# Design review: an antibody Fv against a Desertihabitans DUF393 protein

The starting design was a 228-residue antibody Fv modelled against a DUF393 domain-containing protein from Desertihabitans. Every structure and binding outcome here came from computation rather than experiment.

Target sequence, possibly one domain of the protein: MTVPALLVYDGRCGFCTAWARWGEGRLGADEVAVRPSQSLDLAALGTTQQRADTEVLLITEDRRVRGGAEAIAGWLAYGPWWARLAAAVLRLPPVRPLARAGYRWVADHRYRLPAPRRR

Starting design: VH: QVQLQQPGAELVKPGASVRLSCKASGYTFTRHTIYWVRQRPGQGLQSIGGIYPGTGVTNFNERFKTKATLTVDKSSSIAYLQLNSLTSEDSAVYYCTRTGRDLAPPALYYWGQGTLVTVSA VL: DIQMTQTTSSLSASLGDRVTISCRASQDIDYSLNWYQQKPDGTVKLLIYYAKTLHSGVSSRFSGSGSGTDYSLTIKNLEQEDIATYFCQQYYNNRPTFGGGTKLEIK

A model of the two together, with the target as the first chain:
Amino acid sequence: MTVPALLVYDGRCGFCTAWARWGEGRLGADEVAVRPSQSLDLAALGTTQQRADTEVLLITEDRRVRGGAEAIAGWLAYGPWWARLAAAVLRLPPVRPLARAGYRWVADHRYRLPAPRRR
Amino acid sequence: QVQLQQPGAELVKPGASVRLSCKASGYTFTRHTIYWVRQRPGQGLQSIGGIYPGTGVTNFNERFKTKATLTVDKSSSIAYLQLNSLTSEDSAVYYCTRTGRDLAPPALYYWGQGTLVTVSA
Amino acid sequence: DIQMTQTTSSLSASLGDRVTISCRASQDIDYSLNWYQQKPDGTVKLLIYYAKTLHSGVSSRFSGSGSGTDYSLTIKNLEQEDIATYFCQQYYNNRPTFGGGTKLEIK
Repeated sequence: MTVPALLVYDGRCGFCTAWARWGEGRLGADEVAVRPSQSLDLAALGTTQQRADTEVLLITEDRRVRGGAEAIAGWLAYGPWWARLAAAVLRLPPVRPLARAGYRWVADHRYRLPAPRRR
Repeated sequence: QVQLQQPGAELVKPGASVRLSCKASGYTFTRHTIYWVRQRPGQGLQSIGGIYPGTGVTNFNERFKTKATLTVDKSSSIAYLQLNSLTSEDSAVYYCTRTGRDLAPPALYYWGQGTLVTVSA
Repeated sequence: DIQMTQTTSSLSASLGDRVTISCRASQDIDYSLNWYQQKPDGTVKLLIYYAKTLHSGVSSRFSGSGSGTDYSLTIKNLEQEDIATYFCQQYYNNRPTFGGGTKLEIK
């Protein structure tokens, strides 16, 4: 069974896992499989564990690997209208550097951040 | 259509080394990870390690890091498992296997017939 | 390495029965679990991957379930060709390990 894309997150990070699980049901449930990097053959996917430990990845069938803020924007593009709008905004040229900086701050502090509540 | 061909048997002396071959056909050799699995007589399966032929990247289970070496010959589509310092505990059937492709979850989708390695004085 | 435990090493059942084979991991493996069938002649094939997904060409009599550390394989309507040893295998942290196997016999 093959999907068009994989969203790859760090399974050892509770914050990362919680947000990945939140999006799994909301952002392209039939088109994007959400998997921890630990359960994947990353070499065959064209990336490394070192990169997967540094940032979230979005990997597509064309073998393109996007990381960090660009992965988030790509994932949001599979979602409902509000998520697709957010993706479009994040891809605007003046916004992209800000999104990358914001993502990097979150990634650098991810073990201190609270996980989102589940209901 | 995917085939992993292995020799049927190897007889070796204790302390020696052996290099087991696995000839792959029916697919693009460099795009799929090859894993090796052994089964000692009357026992279960043990994973040894895997190699991605496209880059040569390997991953070994802890028990086999110093015992085993994995290589490939891309031009002939052959994967090799070299086992060093053989003892009678290394007598087993050694399988080569292939993982899935693209975005499929990792599993051992294809199996060779196995090579019986007998370590005997 | 993650230890995989199949506490039942052999199991006898009658034709047409439903059997369940259990597998426990030493830590949470997040559905990264596969099931294999080894026939008495030594041939091995994949049955189930990612805990629940049936491999192409495998009978729908096989199904997988479980989560976290506890997983199981269910075979319904047992047939003579189901005589085999069944192995679970985790693929978490890139160092796969197998359970000890459960040998199924038809009485």

Binder residues are marked VH or VL and numbered sequentially along each chain, not by an antibody scheme.

On the heavy side, VH T33 hydrogen-bonded to target D41, and VH Y52 rested against the helical target residues A43 and A44. In CDR-H3, VH L103 met target A5 and E61, while VH P106 met target S39 and L40. VH R31 sat near the like charge of target R63.

On the light side, VL Y50 lay against target R35, VL D30 against target P36, VL S32 against target S39, and VL Y92 across target Q38 and S39. VL N93 shared a main-chain hydrogen bond with target Q38.

## 1. VH H32Y

For the VH H32Y variant, predicted binding deteriorated sharply. The histidine, in CDR-H1, had no consistent contact with the target, and the tyrosine candidate could not be placed reliably. The larger ring may have disturbed the loop beside VH T33, but the contacts did not establish a cause. The starting design remained the current lead.

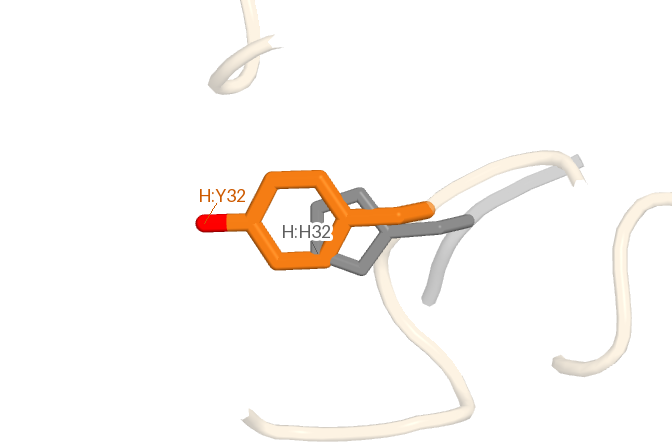
VH H32Y, with the old side chain gray and the new one orange; target residues, otherwise blue, are too distant to appear. Dashes in these pictures mark polar contacts in a single prediction; the description keeps to bonds found in a majority of the models.

## 2. VL K52D

VL K52D was annotated as affinity-reducing in the prediction. The CDR-L2 lysine had no stable partner on the target, and reversing its charge left the binding pose uncertain. No contact explained the decline, and the substitution was dropped.

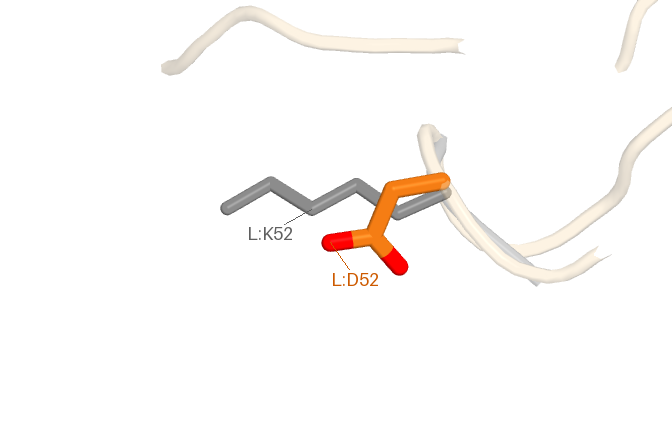
VL K52D, with the variant laid onto the earlier pose and no target residue near enough to draw.

## 3. VL Y92W

The binder with VL Y92W was a stronger predicted hit than the current lead. In CDR-L3, tryptophan kept the tyrosine's contacts with target Q38 and S39 and also reached target P36. Proline stacks well against aromatic faces, so the broader indole probably covered this patch more fully. This candidate became the current lead.

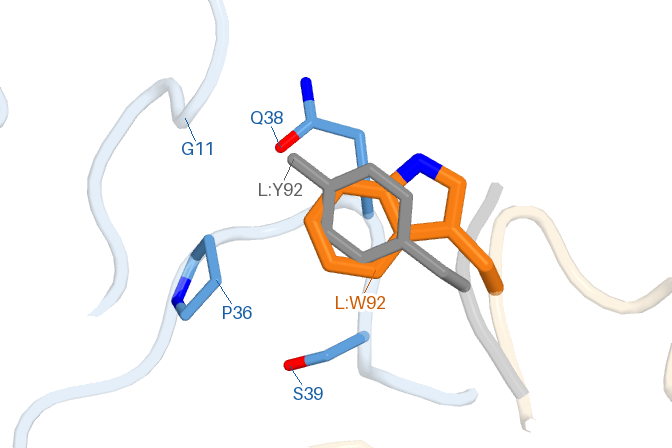
VL Y92W beside target G11, P36, Q38 and S39.

## 4. VH R101E

VH R101E was expected to raise affinity for the target. Neither the arginine nor the glutamate held a persistent target contact from this CDR-H3 position, so direct interactions did not account for the gain. A negative charge may have been more compatible with a site containing target R35 and R63, or it may have altered the loop's shape. The substitution was carried forward with VL Y92W.

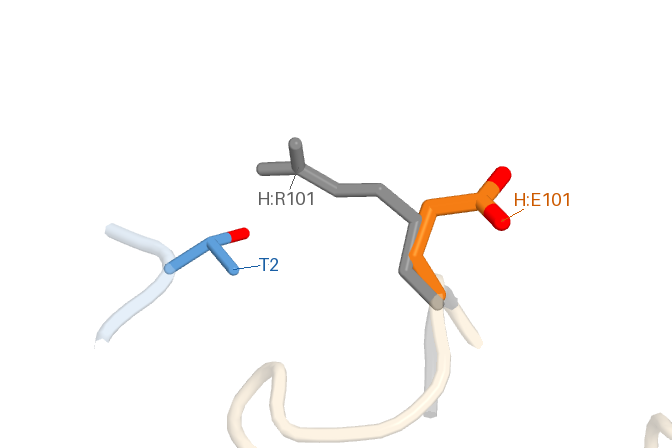
VH R101E shown with target T2.

## 5. VL Y50D

Modelled binding after VL Y50D was worse than that of the current lead. The CDR-L2 tyrosine had lain against target R35, and aspartate formed a salt bridge with that residue instead. VL N94 also picked up a contact with target D41.

An aromatic ring offers arginine a broad surface, whereas a salt bridge must repay the cost of stripping water from two charges. That trade plausibly went against aspartate, and the tyrosine was kept.

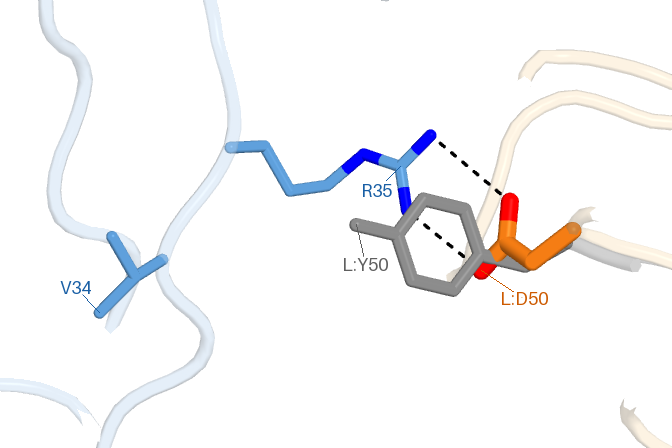
VL Y50D beside target V34 and R35.

## 6. VH P105H

For the VH P105H variant, computed binding improved. The CDR-H3 proline had grazed target M1 and R35, and the histidine only brushed R35.

The larger changes lay elsewhere, as the pose shifted. VH L103 left target A5, L6 and E61 for target L45, VH D102 settled against target T2, and VH R31 gained a backbone hydrogen bond to target R63. Proline restricts backbone geometry, so replacing it may have let the loop seat differently, with the histidine ring itself contributing little. This candidate became the current lead.

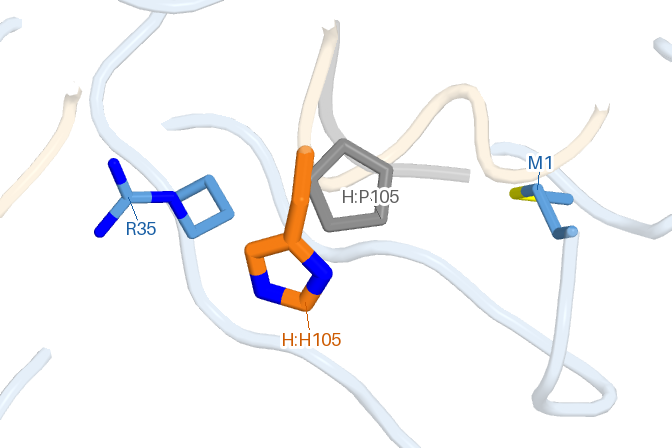
VH P105H with target M1 and R35.

## 7. VH Y52Q

The prediction classed VH Y52Q as affinity-reducing. The CDR-H2 tyrosine had covered target A43 and A44, while glutamine reached only A43. A flexible polar side chain was probably a poorer match for two alanine methyl groups.

Across the interface, VL D30 lost the salt bridge and backbone hydrogen bond that it made to target R35 in the current lead, and VL Y91 lost target L40. VH A104 gained a backbone hydrogen bond to target R35 and VH H105 moved against that arginine, apparently without compensating. The substitution was dropped.

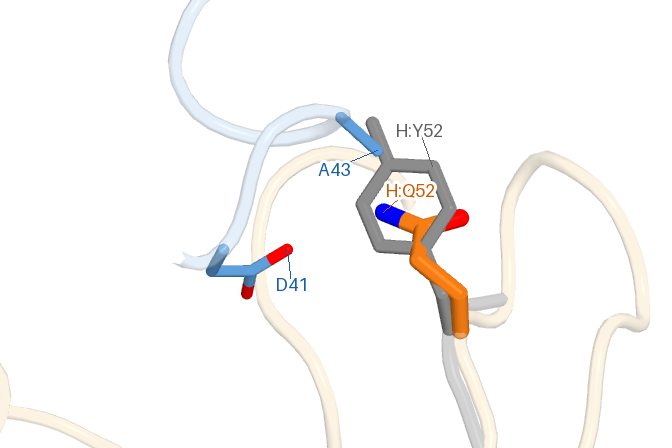
VH Y52Q with target D41 and A43, the old binder laid onto the new pose.

## 8. VL Y91W

The binder with VL Y91W was predicted to be a hit comparable to the current lead. The CDR-L3 tyrosine had rested on target S39 and L40, whereas tryptophan only skimmed target Q38, S39 and L40. A new contact between VH A104 and target L6 may have offset the looser fit. The current lead was unchanged.

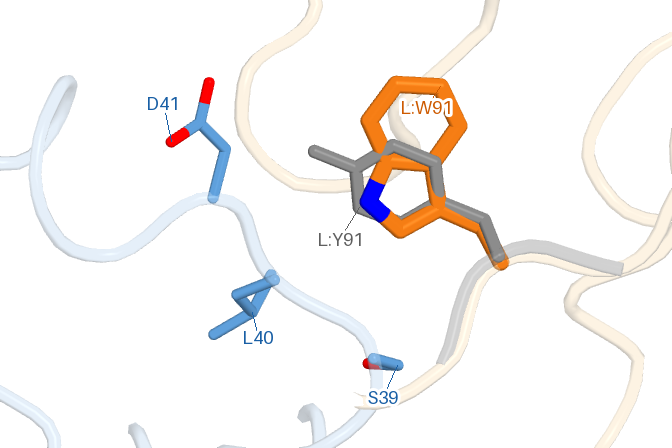
VL Y91W beside target S39, L40 and D41.

## 9. VL S32D

VL S32D was expected to lower affinity. In the current lead, this CDR-L1 serine hydrogen-bonded to target R35. Aspartate formed a salt bridge there and a hydrogen bond to target S39, but VL D30 lost both its bonds to target R35, and VH R31 no longer lay against target R63. VH A104 and H105 again engaged target R35.

The two nearby aspartates may have competed for one arginine, so that the new salt bridge merely displaced an existing one. The serine stayed.

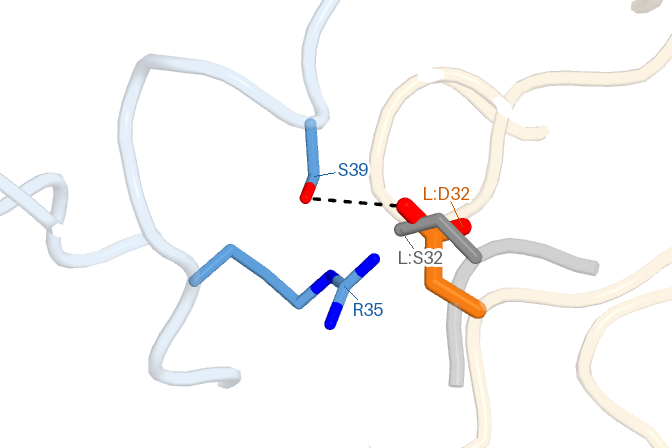
VL S32D with target R35 and S39.

## 10. VH Y52I

Predicted binding after VH Y52I fell below that of the current lead. Isoleucine made only glancing contact with target A43, where tyrosine had spanned A43 and A44. CDR-H1 made new contacts: VH R31 and H32 with target A44, and a backbone hydrogen bond between VH T33 and target D41. However, VH R31 lost its hold on target R63, and VL D30 lost its backbone hydrogen bond to target R35.

Since polar and aliphatic replacements both fared worse, the tyrosine's reach and flat ring probably mattered more than hydrophobicity alone. It was retained.

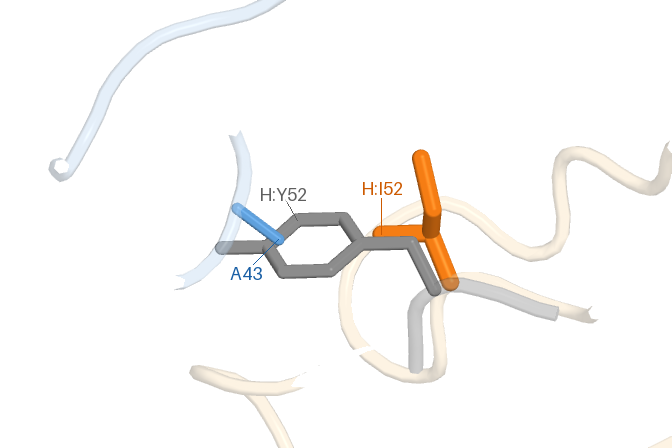
VH Y52I with target A43, the old binder laid onto the new pose.

## 11. VH L103M

For the VH L103M variant, modelled binding persisted essentially unchanged. The CDR-H3 leucine had contacted target L45, and the longer methionine added target M1 and A44. Meanwhile, VH R31 lost its backbone hydrogen bond to target R63. That loss, or the cost of ordering a flexible side chain, may have cancelled the wider coverage. Leucine was kept.

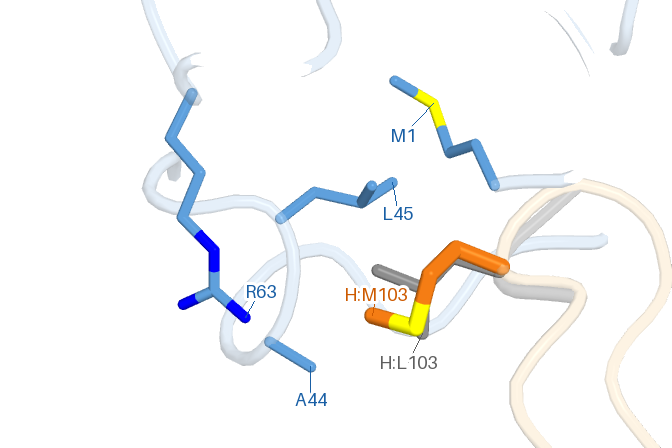
VH L103M among target M1, A44, L45 and R63.

## 12. VH D102S

The computed annotation for VH D102S was strongly affinity-reducing. The CDR-H3 aspartate had sat against target T2, which serine scarcely reached. VL D30 lost both bonds to target R35, and VH R31 stopped resting against target R63. In exchange, VH A104 and H105 engaged target R35, and VL W92 gained a main-chain hydrogen bond with target S39.

Similar rearrangements had accompanied milder declines, so the contacts did not explain the size of this one. The aspartate may also have supported the loop's shape or supplied useful charge. It stayed in place.

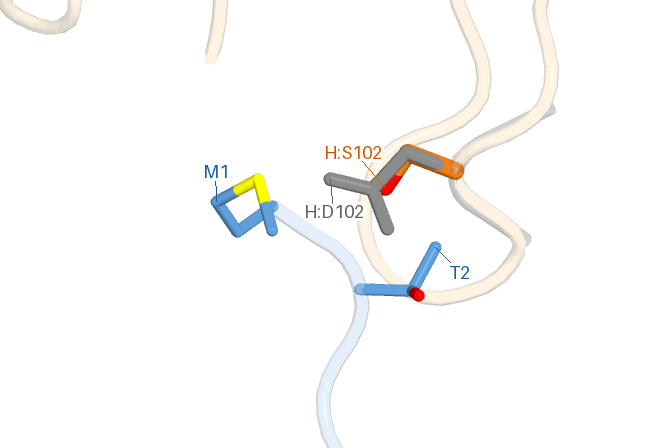
VH D102S beside target M1 and T2.

## 13. VL Y91M

With VL Y91M, the binder was a predicted hit on par with the current lead. Methionine lightly touched target Q38 and S39, giving up the tyrosine's firmer contact with target S39 and L40. VH A104 gained target L6, and VL N94 gained target D41. Together with the tryptophan result, this suggested that the position tolerated different large, mostly nonpolar side chains. The substitution was not carried forward.

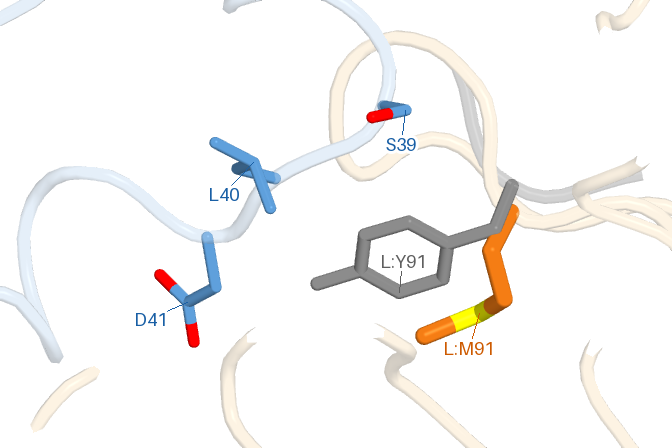
VL Y91M with target S39, L40 and D41.

## 14. VL Y50D

VL Y50D, now made in a binder carrying VH P105H, was expected to lower affinity. Here the tyrosine had both lain against target R35 and hydrogen-bonded to it, and aspartate replaced these interactions with a salt bridge. VL D30 lost its bonds to target R35, and VL N93 lost its packing against target Q38. VH A104 and H105 gained target R35, and VH P106 gained target S39.

The decline in both backgrounds suggested that the ring served this arginine better than a charge did. The current lead stood.

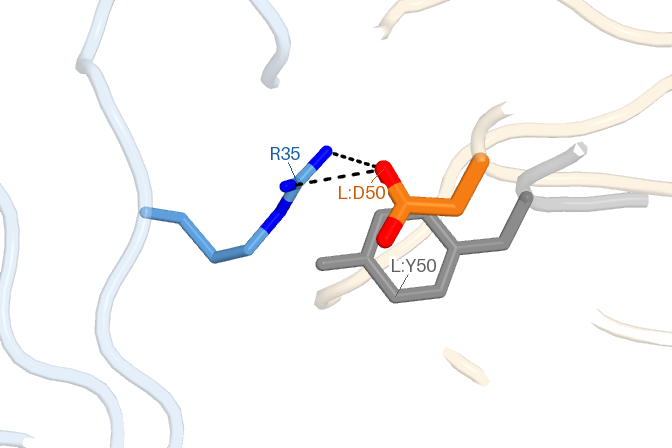
VL Y50D beside target R35.

## The final design and what the target wants

The best design was candidate 6, combining VH R101E/P105H with VL Y92W. Its predicted binding was far better than that of the start, and its interface was modelled with confidence.

Final design: VH: QVQLQQPGAELVKPGASVRLSCKASGYTFTRHTIYWVRQRPGQGLQSIGGIYPGTGVTNFNERFKTKATLTVDKSSSIAYLQLNSLTSEDSAVYYCTRTGEDLAHPALYYWGQGTLVTVSA VL: DIQMTQTTSSLSASLGDRVTISCRASQDIDYSLNWYQQKPDGTVKLLIYYAKTLHSGVSSRFSGSGSGTDYSLTIKNLEQEDIATYFCQQYWNNRPTFGGGTKLEIK

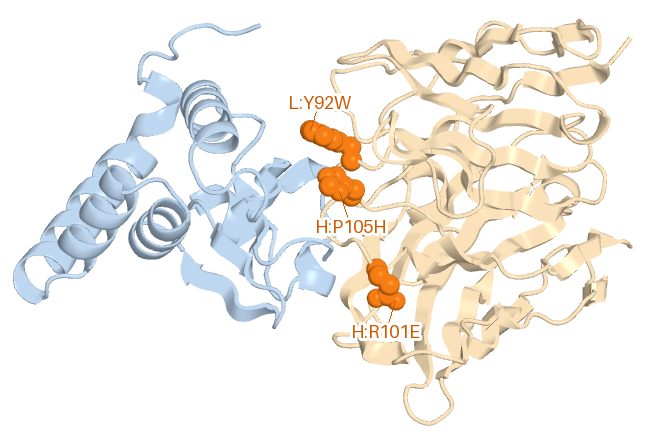
The final complex, with the target pale blue, the binder pale orange and the side chains changed by VH R101E/P105H and VL Y92W as orange spheres.

On the light chain, the predictions favored mixed partners for target R35: an acid at VL D30, a small hydroxyl at VL S32 and an aromatic ring at VL Y50. They also favored the broad ring of VL W92 over target P36, Q38 and S39, beside the main-chain bond from VL N93 to target Q38.

On the heavy chain, they favored aromatic VH Y52 over target A43 and A44, in a pose where VH T33 bonded to target D41 and VH R31 to target R63. In CDR-H3, they preferred histidine to proline at VH 105, and acids at VH 101 and 102. In the final model, VH E101 shared a main-chain hydrogen bond with target M1, and VH D102 lay against target T2. Leucine or methionine served at VH 103 against target L45, as did tyrosine, tryptophan or methionine at VL 91.

The predictions disfavored extra aspartates around target R35, removing the ring of VH Y52, and especially VH D102S. They also disfavored VH H32Y strongly and VL K52D less so, which suggests that positions without a target contact should not be assumed free to change.